# An antibody Fv against the helices of FliS

The surface this binder covers on the flagellar protein FliS is mostly helical, with hydrophobic patches set among glutamines and charged side chains.

Target sequence: MALPKNQRYVQPQNVREAMEVIQDLFNQYRHEPLTQQLLNYHLGLIQRLQTDIYVTAVKENDPQQLKQLDGMIEAMKTWTQIRTANRPFNAKMKNFKLVSSNRPKFKKHSHKIKGQHNFHAARH

Starting Fv: VH: QVELVQSGAEVKKPGESLKISCKGSGYTFTVFWIGWVRQAPGKGLEWMGIIYPDDSDTRYSPSFQGQVTISADKSISTAYLQWSSLKASDTAMYYCARTLTRTSIRALFYWGQGTLVTVSS VL: DIALTQPASVSGSPGQSITISCTGTSSDIGGYNYFSWYQQHPGKAPKLMIYETFMRASGVSNRFSGSKSGNTASLTISGLQAEDEADYYCSSFSDDTFTFVFGGGTKLTVL

Every structure and every change in binding described here is a computed prediction, not a measurement. Binder residues carry H: for the heavy chain or L: for the light, and target residues have no prefix. Numbering is sequential along each chain and follows no antibody scheme. Each round makes its swaps on the running best, initially the starting Fv.

## The first loops and the heavy chain's third loop

Does H:T28N with L:Y32D give this binder better predicted affinity than the running best has? No, far poorer. H:Thr28 rests against Val58, and L:Tyr32 only grazes Gln81. The variant has no reliable bound pose, so the loss cannot be traced to either swap, and both are dropped.

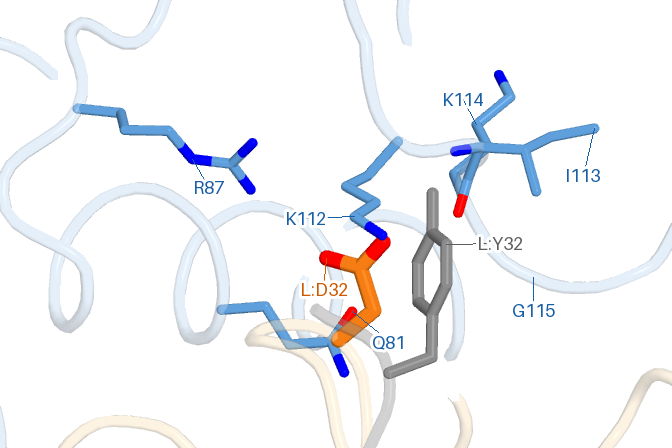
L:Y32D is overlaid on the earlier pose near Gln81, Arg87 and Lys112, with the old side chain gray, the new one orange and target residues blue. The close-ups each come from a single predicted structure, whose polar contacts are dashed; the text counts only contacts that most of the models share.

In terms of predicted binding, is H:R102L an improvement or a regression? A large regression. H:Arg102, in CDR-H3, lies against Leu66 and forms a salt bridge with Asp70. Leucine offers hydrophobic surface but no charge, and the variant cannot be placed with confidence, which suggests that the ion pair or arginine's reach matters.

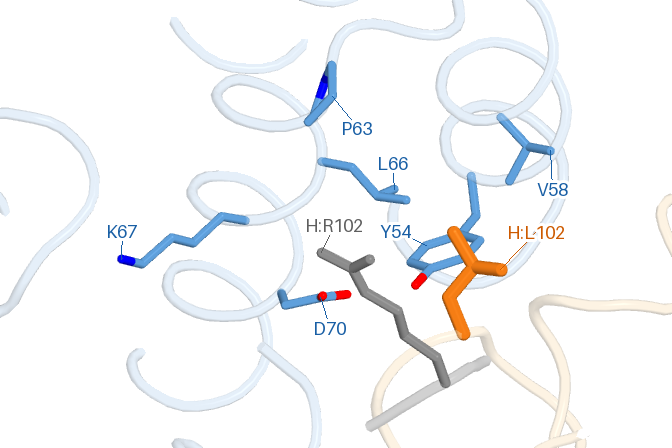
H:R102L is overlaid on the earlier pose near Tyr54, Leu66 and Asp70.

Might H:S104R with L:Y51L make this a weaker binder? Yes, it is predicted to be much weaker. H:Ser104 hydrogen-bonds to Gln50 and Lys77, and the framework residue L:Tyr51 to Gln47 and Gln50. No dependable pose emerges after the swaps. Leucine lacks tyrosine's hydroxyl, and arginine would bring bulk and positive charge toward Lys77, so either could be responsible.

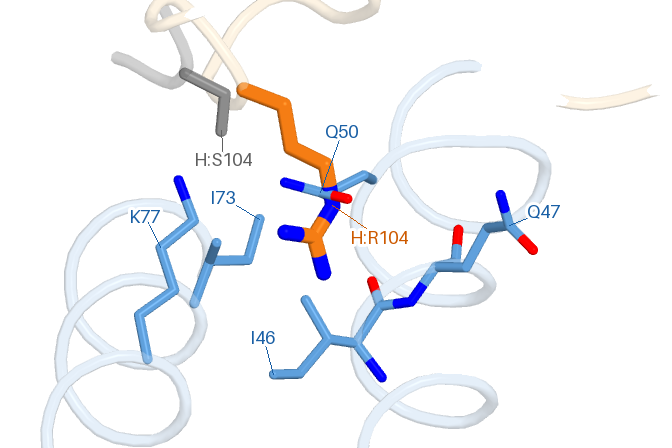
H:S104R is overlaid on the earlier pose near Gln50, Ile73 and Lys77.

## The rim and the heavy chain's second and third loops

Assuming a variant with H:D57W and L:G31Y were built, would it beat the running best? Probably not; its predicted binding falls far short. H:Asp57, in CDR-H2, just brushes Ala122, as L:Gly31, in CDR-L1, does Gln81. The variant's placement is uncertain. Large rings may crowd the rim or reshape a loop, but such faint contacts do not explain the loss.

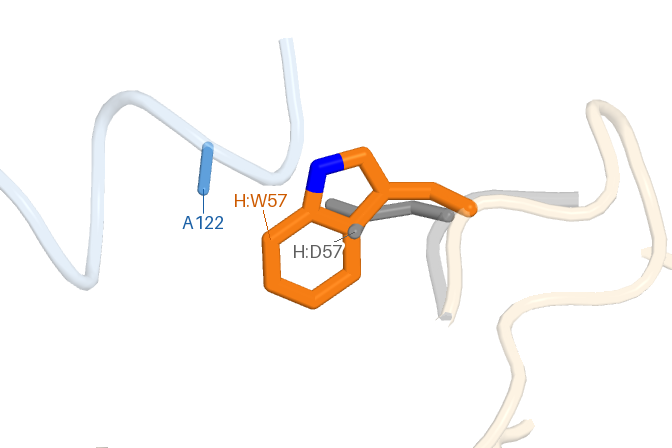
H:D57W is overlaid on the earlier pose beside Ala122.

Suppose H:D54E and H:S104L were present. Would this become a poorer binder? Yes, a far poorer one by prediction, with no settled pose. H:Asp54, in CDR-H2, has no consistent target contact, whereas leucine cannot make the hydrogen bonds of a serine side chain to Gln50 and Lys77. Suspicion falls on H:S104L, although the pairing leaves that unproven.

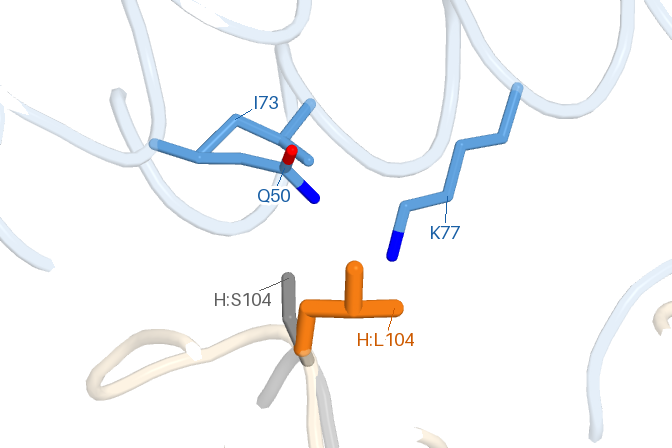
H:S104L is overlaid on the earlier pose among Gln50, Ile73 and Lys77.

If we swap in H:R102A, does the modelled binder hold onto the target any differently? Yes, it loses much of its hold. Alanine has neither the length to lie along Leu66 nor the charge to pair with Asp70, and no trustworthy pose results. As with leucine, removing this arginine is costly by itself. The starting Fv remains the running best.

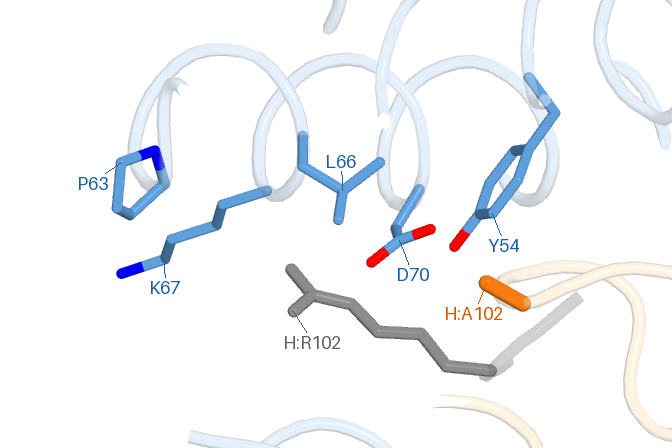
H:R102A is overlaid on the earlier pose near Tyr54, Leu66 and Asp70.

Does H:D54G with L:F100W give better predicted affinity than the running best has? Yes, better affinity, and both swaps carry forward. Neither the CDR-H2 position nor the CDR-L3 position touches the target consistently, before or after, so the contacts do not explain the gain. Glycine might ease a turn, or tryptophan might brace nearby loops.

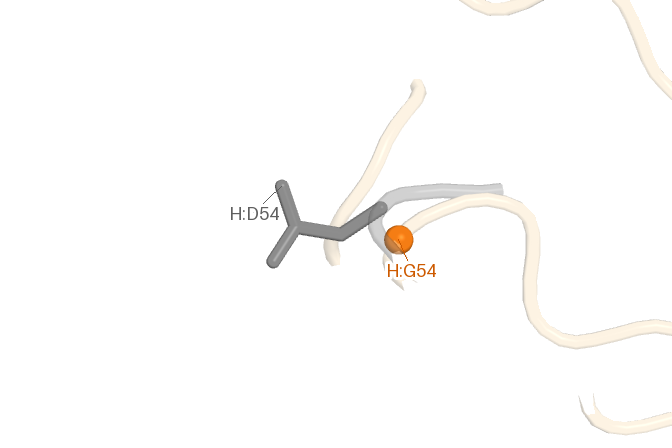
H:D54G is shown with no target residue close enough to draw.

## The heavy chain's third loop and the light chain's second

In terms of predicted binding, is H:R106N with L:F54L an improvement or a regression? An improvement, and both swaps join the running best. H:Arg106 pairs with Glu74 in the starting design, but by now it merely sits near the like-charged Lys77. Neutral H:Asn106 makes no lasting contact. In CDR-L2, L:Phe54 lies against Thr80 and Thr84, while L:Leu54 meets Leu43 instead.

Elsewhere, L:Glu52 gains a hydrogen bond to Gln50, and H:Thr103 loses one to Asp70. Less repulsion and new hydrophobic packing are both plausible causes, and this round cannot separate them.

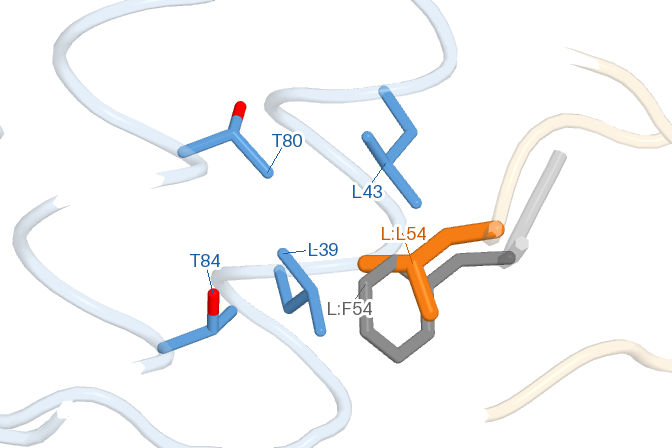
L:F54L is shown with Leu39, Leu43, Thr80 and Thr84.

Might H:R102E with L:S58D make this a weaker binder? Yes, far weaker in the prediction, with no reliable pose. H:Arg102 now makes a backbone hydrogen bond to Tyr54, touches Leu66, Asp70 and Gly115, and keeps its salt bridge. L:Ser58 only skims Gln47. Glutamate would face Asp70 with a like charge, a likely cause, though the light-chain swap may contribute.

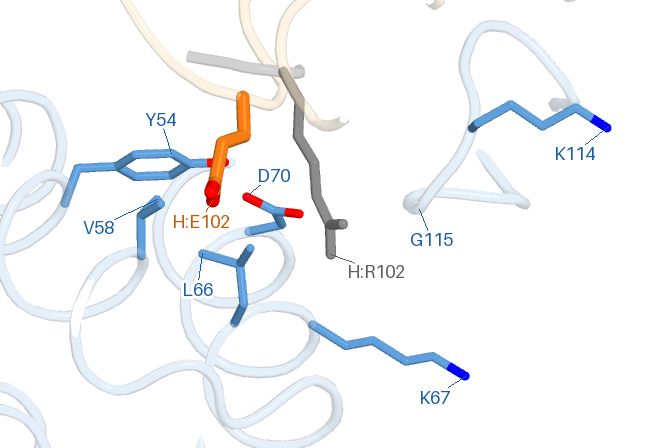
H:R102E is overlaid on the earlier pose near Tyr54, Leu66, Asp70 and Gly115.

Assuming a variant with H:R102Y and L:A57Y were built, would it beat the running best? Probably not; it is expected to bind far less well, and its pose is uncertain. Tyrosine is large but cannot replace the salt bridge to Asp70, consistent with the other swaps at this position. L:Ala57 scarcely reaches Gln47, and a ring there may add a cost of its own.

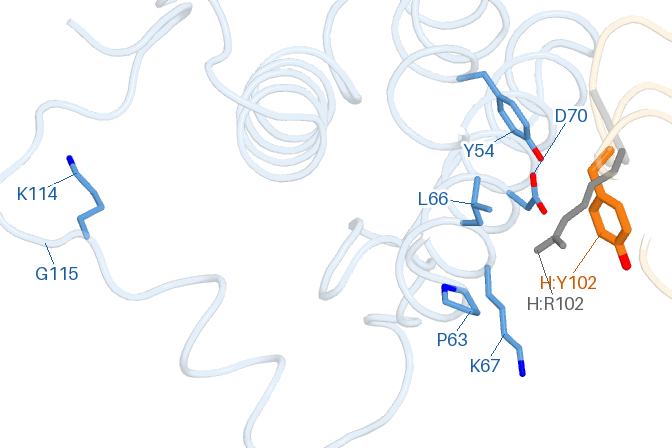
H:R102Y is shown with Tyr54, Leu66, Lys67 and Asp70.

## The light chain's first loop and the central threonines

Suppose L:Y32K were present. Would this become a poorer binder? No, it is predicted to be a better one, and the swap carries forward. L:Tyr32 has no stable target contact in the running best, whereas L:Lys32 makes a backbone hydrogen bond to Gln81, and the binder shifts on the target. Since no salt bridge appears there, the gain may come from how the loop sits more than from charge pairing.

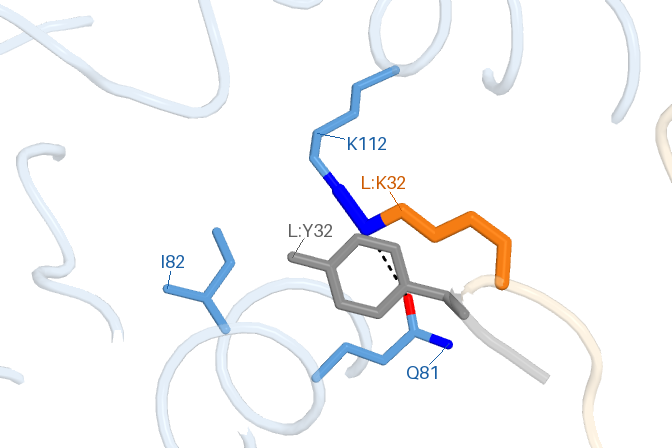
L:Y32K is shown with Gln81, Ile82 and Lys112.

If we swap in H:T101S, does the binder hold on any differently? Yes, its predicted hold is much weaker. H:Thr101, in CDR-H3, nestles against Gln50 and Tyr54, but serine keeps only the Tyr54 contact. The pose moves, and neighbouring H:Arg102 loses its backbone hydrogen bond to Tyr54. Threonine's extra methyl group appears both to fill space and to keep the loop in position.

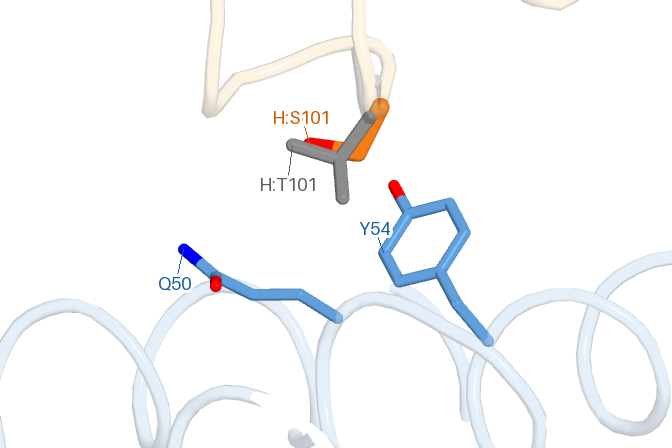
H:T101S is shown with Gln50 and Tyr54.

Does H:T103L give better predicted affinity than the running best has? No, far poorer. H:Thr103 touches Asp70, while leucine reaches Asp70, Glu74 and His120. The added contact puts a larger, greasy side chain against acidic groups, which may shield them from water without offering a polar partner.

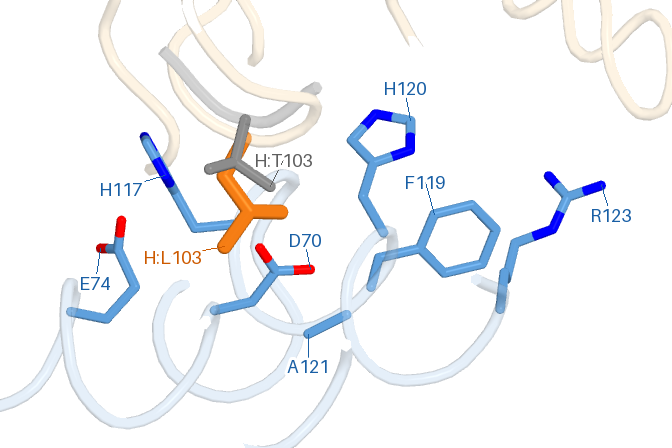
H:T103L is shown with Asp70, Glu74 and His120.

In terms of predicted binding, is H:D57W with L:Y34H an improvement or a regression? A large regression, with no dependable pose. L:Tyr34, in CDR-L1, lies against Lys77 and Gln81 and hydrogen-bonds to the latter, a span the shorter histidine may not cover. H:Asp57 has no regular contact here, but tryptophan at that position also features in an earlier loss, so neither swap can be singled out.

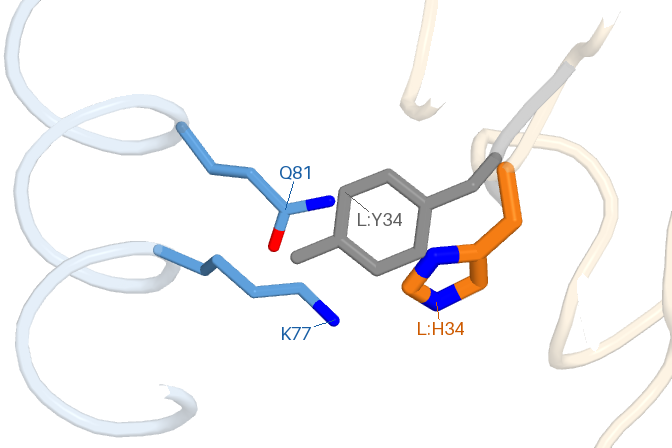
L:Y34H is overlaid on the earlier pose beside Lys77 and Gln81.

## The whole interface

The best design overall carries H:D54G, H:R106N, L:Y32K, L:F54L and L:F100W. It is predicted to bind far better than the start, and its interface is modelled with confidence.

Final Fv: VH: QVELVQSGAEVKKPGESLKISCKGSGYTFTVFWIGWVRQAPGKGLEWMGIIYPGDSDTRYSPSFQGQVTISADKSISTAYLQWSSLKASDTAMYYCARTLTRTSINALFYWGQGTLVTVSS VL: DIALTQPASVSGSPGQSITISCTGTSSDIGGKNYFSWYQQHPGKAPKLMIYETLMRASGVSNRFSGSKSGNTASLTISGLQAEDEADYYCSSFSDDTFTWVFGGGTKLTVL

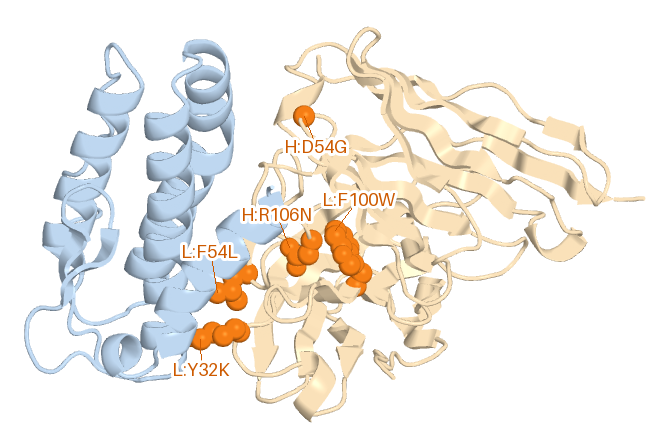
The final complex shows the target in pale blue and the binder in pale orange, with side chains that differ from the start as orange spheres.

What does FliS want from a binder? The predictions favor a CDR-H3 with H:Arg102 to pair with Asp70 and lie along Leu66, a branched H:Thr101 against Gln50 and Tyr54, and a small, polar H:Thr103 beside Asp70. Single swaps support all three. Nearby, H:Thr28, H:Val31 and H:Phe32 cover Val58 with nonpolar surface.

On the light chain, the favored design offers hydrogen bonds to the target's glutamines: L:Lys32 and L:Tyr34 to Gln81, and L:Tyr51 to Gln47 and Gln50. Acidic L:Glu52 pairs with Lys77, and hydrophobic L:Met55 covers Leu43 and Ile46, though no swap tests these two.

The predictions argue against replacing H:Arg102, trimming H:Thr101, or setting a bulky hydrophobic group against Asp70 and Glu74. Less firmly, because the evidence comes from paired swaps, they disfavor positive charge near Lys77, larger residues in place of H:Ser104 or H:Asp57, and the loss of L:Tyr34 or L:Tyr51.